# Side-chain changes in a minibinder against a carrier domain-containing protein

The target is a carrier domain-containing protein from Actinomycetes, possibly a single domain of it.

Target sequence: MTRSPEISQAIFEDVKAVVVVTLDIEDQADDLGPETGLYGNLPELDSLTVVKLIVALQKRFGIEIEIVGDTFDTLGRLAAFVESKVR

Starting binder, 86 residues: SPRLRRRAEVRKRFKKELRDEVEDMKREGDSEEKVRLVQEFADFIIDIIDSDGFNDFIDSAGTEEELDAKFKDLRYEMLIEFLRQR

Predicted complex (target, then binder):
């Protein structure tokens, strides 16, 4: 096995932090994991706050984000997308 | 008529919700870039709300809960289209 899980975990935690700050849900942070549903599952995440989140992630990671496939299905999928764009 | 009144009330409510969300972002001190992009997207949605085709969308839902759920789905599809055009 490579050490990709450790690198992925660092990006996951950074993405999670951006999500938590953007949605103002610090009180829920410990309950969020890779399996946490995003669009359609978090009441704080609607189409306008997705725009805010995209801008925040683009700024934090220096990337361009497109909504493709399951990008916003779960926090883990979002983090994987971000990792793919920074690599 | 009751149908016409409901359509007007739904349009008013949906547009108010969008405008309130954008105003909340401005009060939160969000960056000019975020505010501009969110405002552009909100305007994109408002154009659809004001179109004649939106009458069929409103009429398609029998309850406000069903309508809200359908609008949430529509807004996400419109977000995808909005971002594709950029």
């Amino acid at each position: 096995m490579t050490r990709s899980p450790e690198i992925s975990q660092a990006i996951f935690e950074d993405v999670k932090a951006v999500v938590v700050v953007t949605l103002d849900i610090e009180d829920q942070a410990d309950d969020l994991g890779p399996e946490t549903g995003l669009y359609g599952n978090l009441p704080e995440l609607d189409s306008l706050t997705v725009v805010k989140l995209i801008v925040a992630l683009q700024k934090r990671f220096g990337i361009e984000i497109e909504i493709v496939g399951d990008t916003f299905d779960t926090l883990g999928r979002l983090a994987a997308f971000v990792e793919s764009k920074v690599r | 008529s009751p149908r016409l009144r409901r359509r007007a009330e739904v349009r008013k409510r949906f547009k108010k919700e969008l405008r309130d969300e954008v105003e909340d972002m401005k009060r939160e001190g969000d960056s000019e870039e975020k505010v501009r992009l969110v405002q552009e997207f909100a305007d994109f949605i408002i154009d659809i709300i004001d179109s004649d085709g939106f009458n069929d969308f409103i009429d398609s839902a029998g309850t406000e809960e069903e309508l809200d759920a359908k609008f949430k789905d529509l807004r996400y599809e419109m977000l995808i289209e909005f971002l594709r055009q950029r």

The site centers on a target helix bearing S47, the nonpolar L48, V50, V51 and V55, and the positively charged K52. Target D46 lies alongside, and target loops contribute Y39 and I67. The binder meets this surface with helices 1, 2 and 4 and one loop.

All structures and binding outcomes here are computed predictions, not measurements. Each variant makes one change to the parent, the best binder so far.

## Variant 1: D30->Y

D30->Y in the binder is expected to lower affinity. In the parent, this loop aspartate forms a salt bridge with target K52. Tyrosine cannot supply that charge, which may explain why the variant has no reliable bound arrangement.

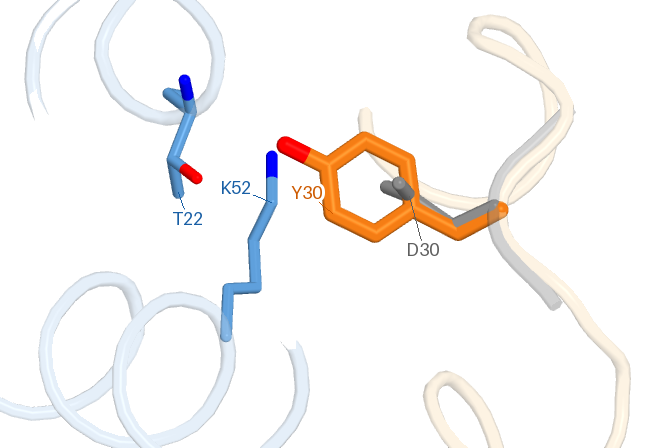
D30->Y overlaid on the parent's pose near target T22 and K52, with the old side chain gray, the new one orange and target residues blue. The close-ups each come from a single predicted structure, whose polar contacts are dashed; the text counts only contacts that most of the models share.

## Variant 2: F41->E

When you put F41->E into the binder, predicted affinity falls sharply. The helix 2 phenylalanine lies against target S47, L48 and V51, whereas the variant cannot be placed with confidence. Burying a carboxylate against this largely nonpolar patch is probably costly.

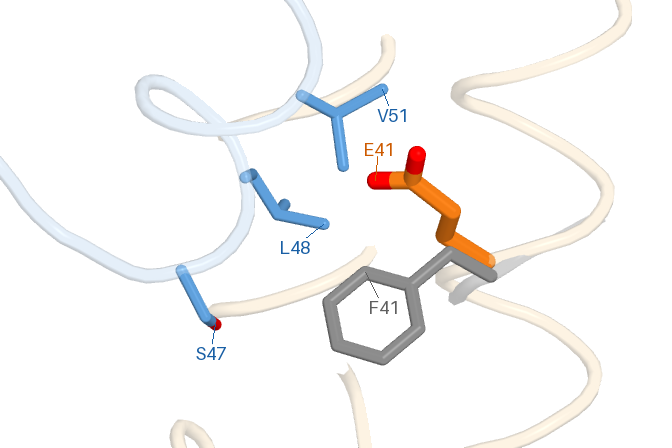
F41->E overlaid on the parent's pose, with target S47, L48 and V51.

## Variant 3: D30->W

When introduced into this binder, D30->W impairs predicted binding. No dependable pose emerges. Like tyrosine, tryptophan puts a bulky neutral ring in the loop, so both results suggest a preference for a small acid opposite target K52.

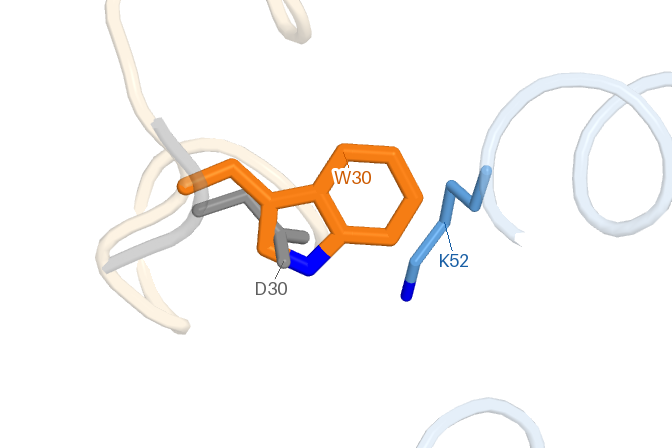
D30->W overlaid on the parent's pose, with target K52.

## Variant 4: R75->P

The predicted binding outlook for R75->P is negative. The arginine hydrogen bonds to target S47, while the variant's placement is uncertain. Proline lacks both a polar side chain and a backbone amide hydrogen, so it may remove that bond and distort helix 4.

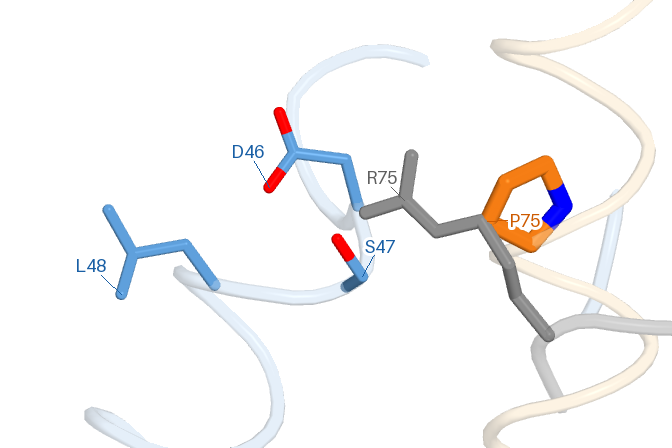
R75->P beside target D46, S47 and L48.

## Variant 5: V38->A

V38->A is expected to weaken binding. This helix 2 valine rests on target L48 and V51. Alanine is probably too short to fill the same space, although the modelled complex is too uncertain to show this.

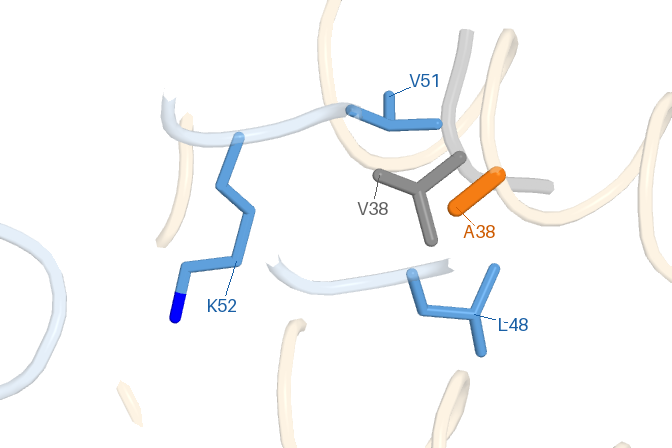
V38->A with target L48, V51 and K52.

## Variant 6: K72->L

When you put K72->L into helix 4, predicted affinity roughly holds. Both residues lie against target Y39 and hydrogen bond to it through their backbone, so the charge appears dispensable. Binder M25 gains contact with target L48 and T49, and binder D30 adds packing against target K52, without clear benefit. The parent keeps K72.

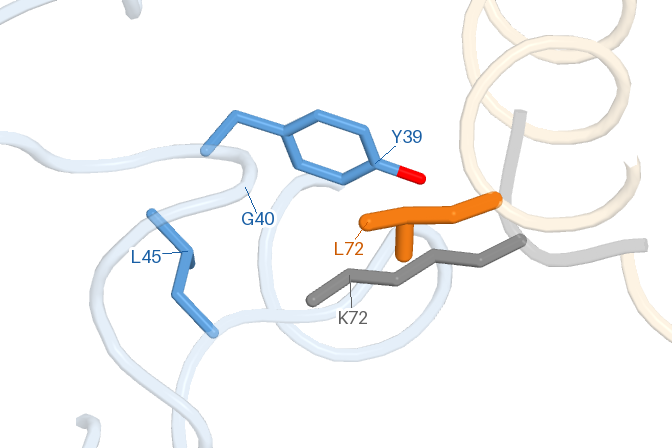
K72->L near target Y39, G40 and L45.

## Variant 7: E21->L

Introduced into helix 1, E21->L impairs modelled binding. The glutamate touches target L48 but sits near the like charge of target D46. Leucine removes that charge, yet gives no trustworthy pose. Its branched bulk may fit poorly, though the contacts leave the cause open.

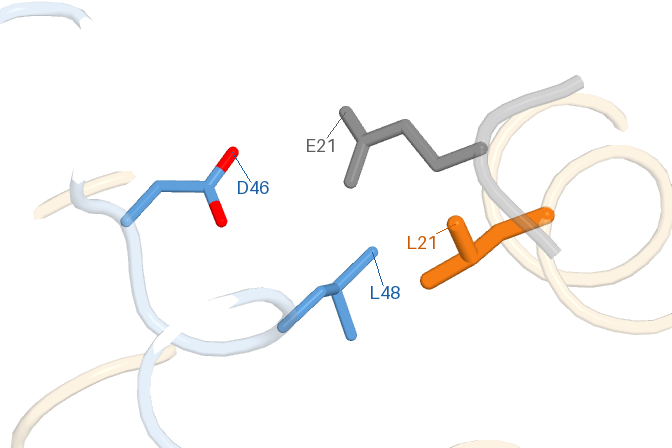
E21->L opposite target D46 and L48.

## Variant 8: E28->D

For E28->D, the computed binding outlook is about neutral. The helix 1 glutamate forms a salt bridge with target K52, while the shorter aspartate makes no consistent target contact. That bridge seems expendable, perhaps because binder D30 also pairs with the lysine. The parent is unchanged.

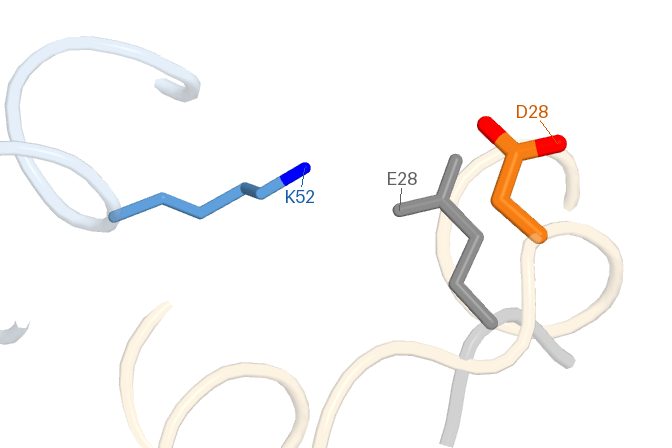
E28->D near target K52.

## Variant 9: Y76->H

Y76->H is expected to reduce affinity. The tyrosine on helix 4 leans against target Y39, and with histidine the binder has no well-defined placement. A smaller, more polar ring may cover this aromatic neighbor less well.

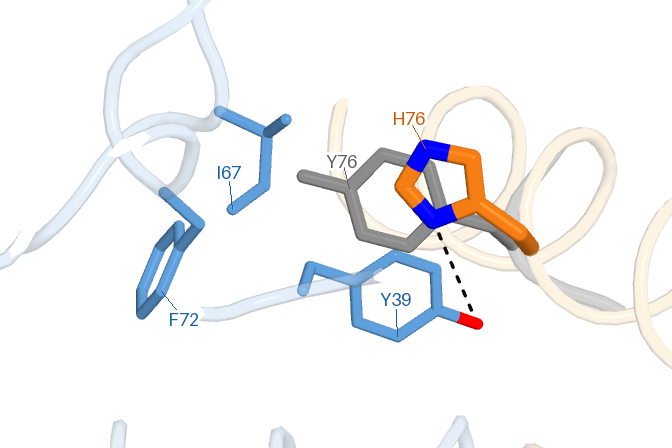
Y76->H with target Y39, I67 and F72.

## Variant 10: Y76->E

When you put Y76->E into the binder, predicted affinity drops steeply, and again no reliable pose results. Glutamate removes the ring that meets target Y39 and adds a charge, plausibly explaining a larger penalty than histidine incurs.

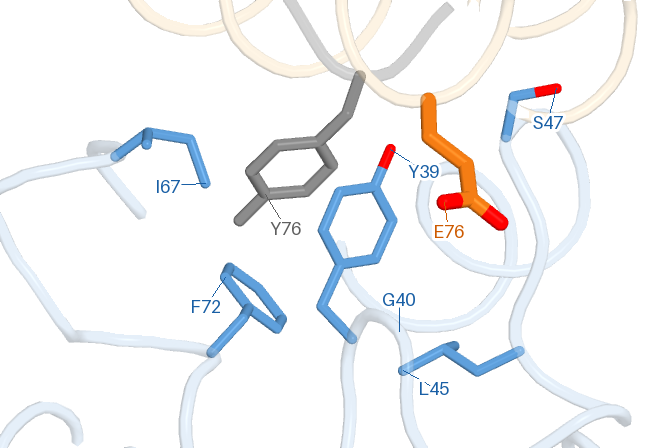
Y76->E among target residues including Y39, S47, I67 and F72.

## Variant 11: L83->Y

When introduced into helix 4, L83->Y greatly improves predicted binding. Leucine contacts only target I67, whereas tyrosine reaches both I54 and I67. Binder Y76 also gains contact with target F72. The larger ring probably fills this nonpolar region better and may help seat the helix. This variant becomes the parent.

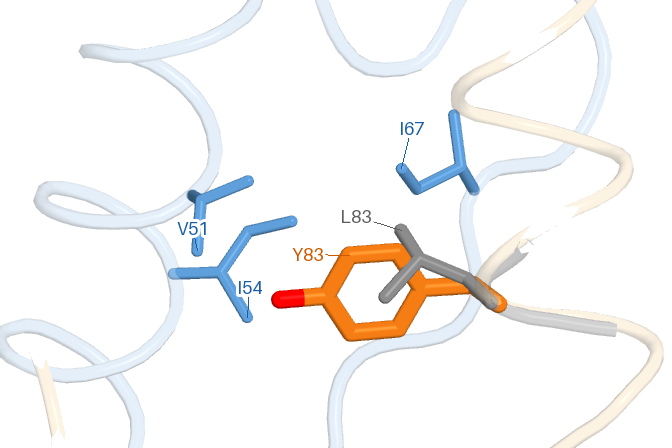
L83->Y with target V51, I54 and I67.

## Variant 12: E21->G

The predicted binding outlook for E21->G is positive. Glycine removes the negative charge near target D46 and only grazes target L48, while binder L37 picks up packing against target V51. Since leucine fares worse in the earlier parent, charge removal alone seems insufficient, and small size may matter too. The change is carried forward.

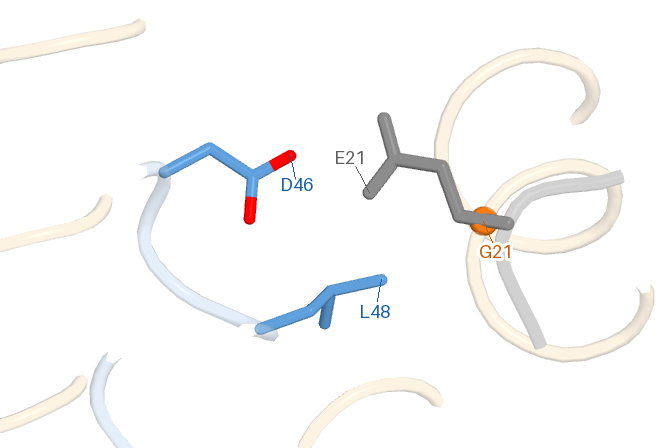
E21->G opposite target D46 and L48.

## Variant 13: Y76->M

Y76->M is expected to lower affinity. In the current parent, tyrosine contacts target Y39 and F72 and hydrogen bonds to the backbone of target V68. Methionine retains only the Y39 contact, and binder D30 loses its packing against target K52. A flexible nonpolar chain apparently cannot replace the ring and hydroxyl.

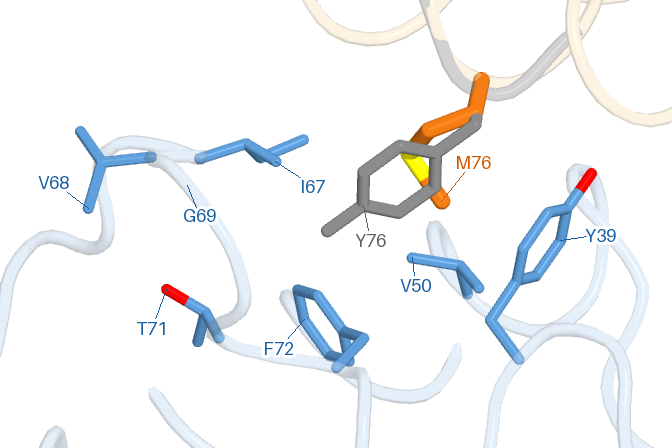
Y76->M among target residues including Y39, V68 and F72.

## Variant 14: R75->P

When you put R75->P into this newer parent, predicted affinity falls a long way. Arginine here both touches and hydrogen bonds to target S47, while the proline variant again lacks a credible pose. The changes adopted elsewhere do not appear to offset the likely damage to helix 4.

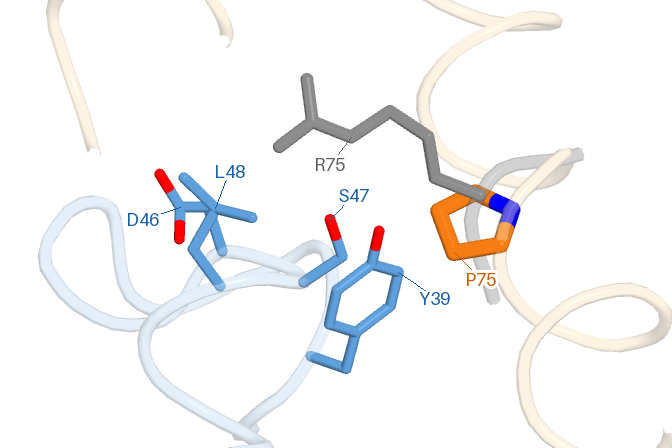
R75->P overlaid on the parent's pose, with target Y39, D46, S47 and L48.

## Variant 15: R75->E

Introduced at the same position, R75->E improves modelled binding. Glutamate keeps the packing and hydrogen bond with target S47 and, unlike proline, suits a helix. Binder M25 loses contact with target T49. These contacts do not explain the gain. The change joins the parent.

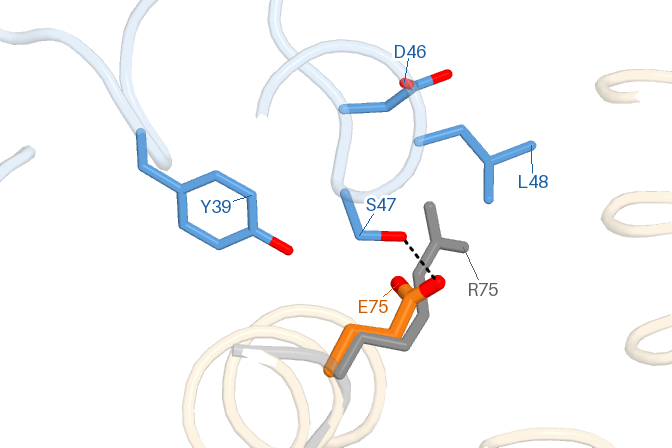
R75->E with target Y39, D46, S47 and L48.

## Variant 16: K34->T

For K34->T, the computed binding outlook is favorable. The helix 2 lysine lies against target V55, whereas threonine meets target K52. Removing a positive charge near that target lysine may help, although neither contact establishes this. The variant becomes the parent.

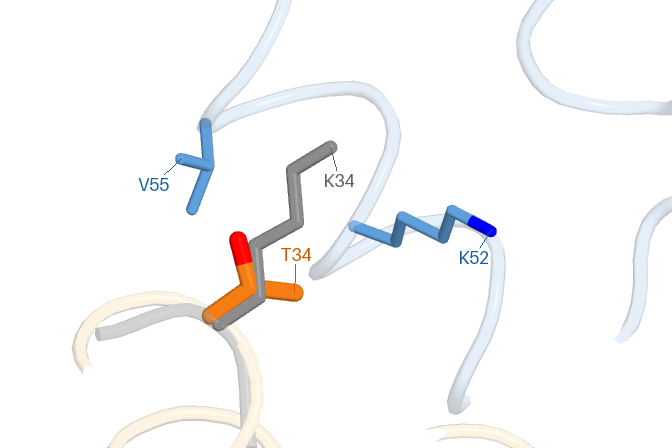
K34->T beside target K52 and V55.

## Variant 17: I45->L

I45->L is expected to leave affinity about the same. Either isomer on helix 2 only brushes target S47, which suggests that the position contributes little directly. Binder L79 loses contact with that serine at no evident cost. The parent keeps I45.

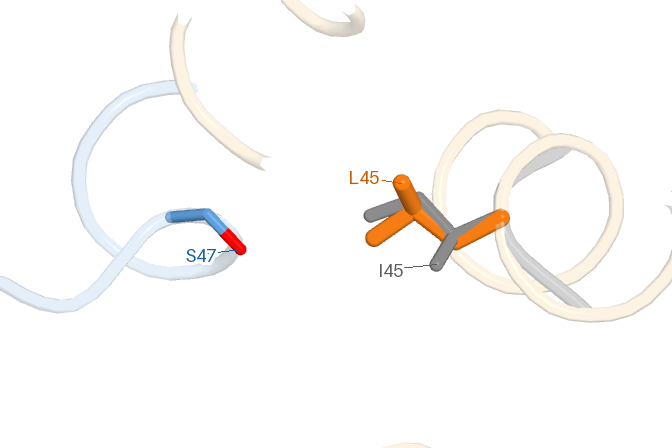
I45->L near target S47.

## Variant 18: F41->H

When you put F41->H into the binder, predicted affinity falls. Histidine still contacts target S47, L48 and V51, and adds a hydrogen bond to the serine. However, binder L37 loses target V51, binder L79 loses target S47, and binder Y76 loses a hydrogen bond to the backbone of target F72. The new bond apparently cannot repay these losses and the burial of a polar ring.

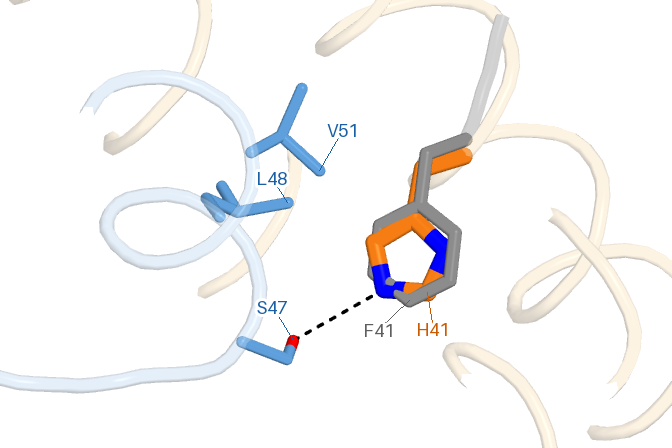
F41->H with target S47, L48 and V51.

## Variant 19: L18->W

When introduced into helix 1, L18->W severely impairs predicted binding. Tryptophan touches target L48 as leucine does, but binder F41 no longer reaches that residue. Binder L37 and E75 also lose packing against target V51 and S47, respectively. The large indole probably crowds its neighbors away from the target.

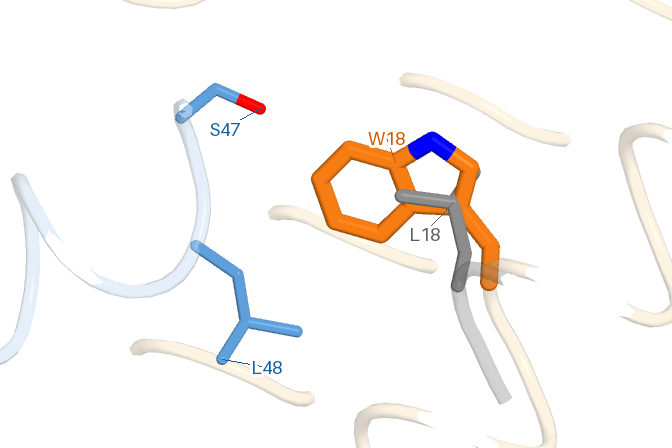
L18->W beside target S47 and L48.

## The best design and what the target favors

The best design carries E21->G/K34->T/R75->E/L83->Y. It is predicted to bind far better than the start, with a confidently modelled interface.

Final sequence: SPRLRRRAEVRKRFKKELRDGVEDMKREGDSEETVRLVQEFADFIIDIIDSDGFNDFIDSAGTEEELDAKFKDLEYEMLIEFYRQR

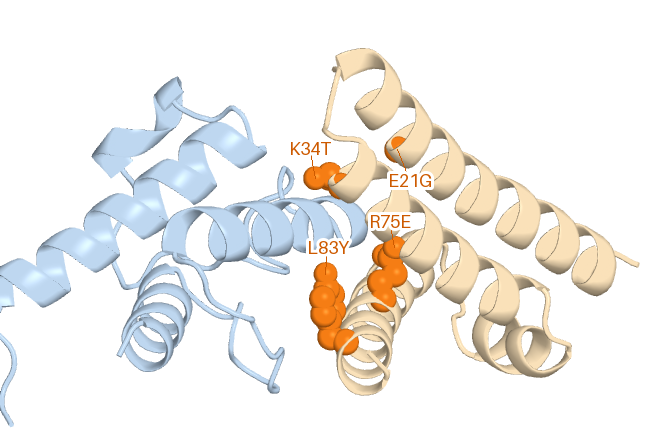
The final complex, with the target pale blue, the binder pale orange and side chains that differ from the start as orange spheres.

The predictions favor a closely fitted nonpolar center, with binder L18, V38 and F41 covering the patch formed by target L48 and V51. On helix 4 they favor two tyrosines: Y76 meets target Y39, F72 and the nearby loop backbone, while Y83 spans target I54 and I67.

Around these, the preferred binder residues are aspartate at 30 and threonine at 34 beside target K52, glutamate at 75 to hydrogen bond with target S47, and glycine at 21 near target D46. Binder positions 28, 45 and 72 each tolerate the one alternative tried.

In the binder, the predictions argue against polar or charged residues at 41, replacing the tyrosine at 76, shrinking 38, large rings at 18 or 30, leucine at 21 and proline at 75.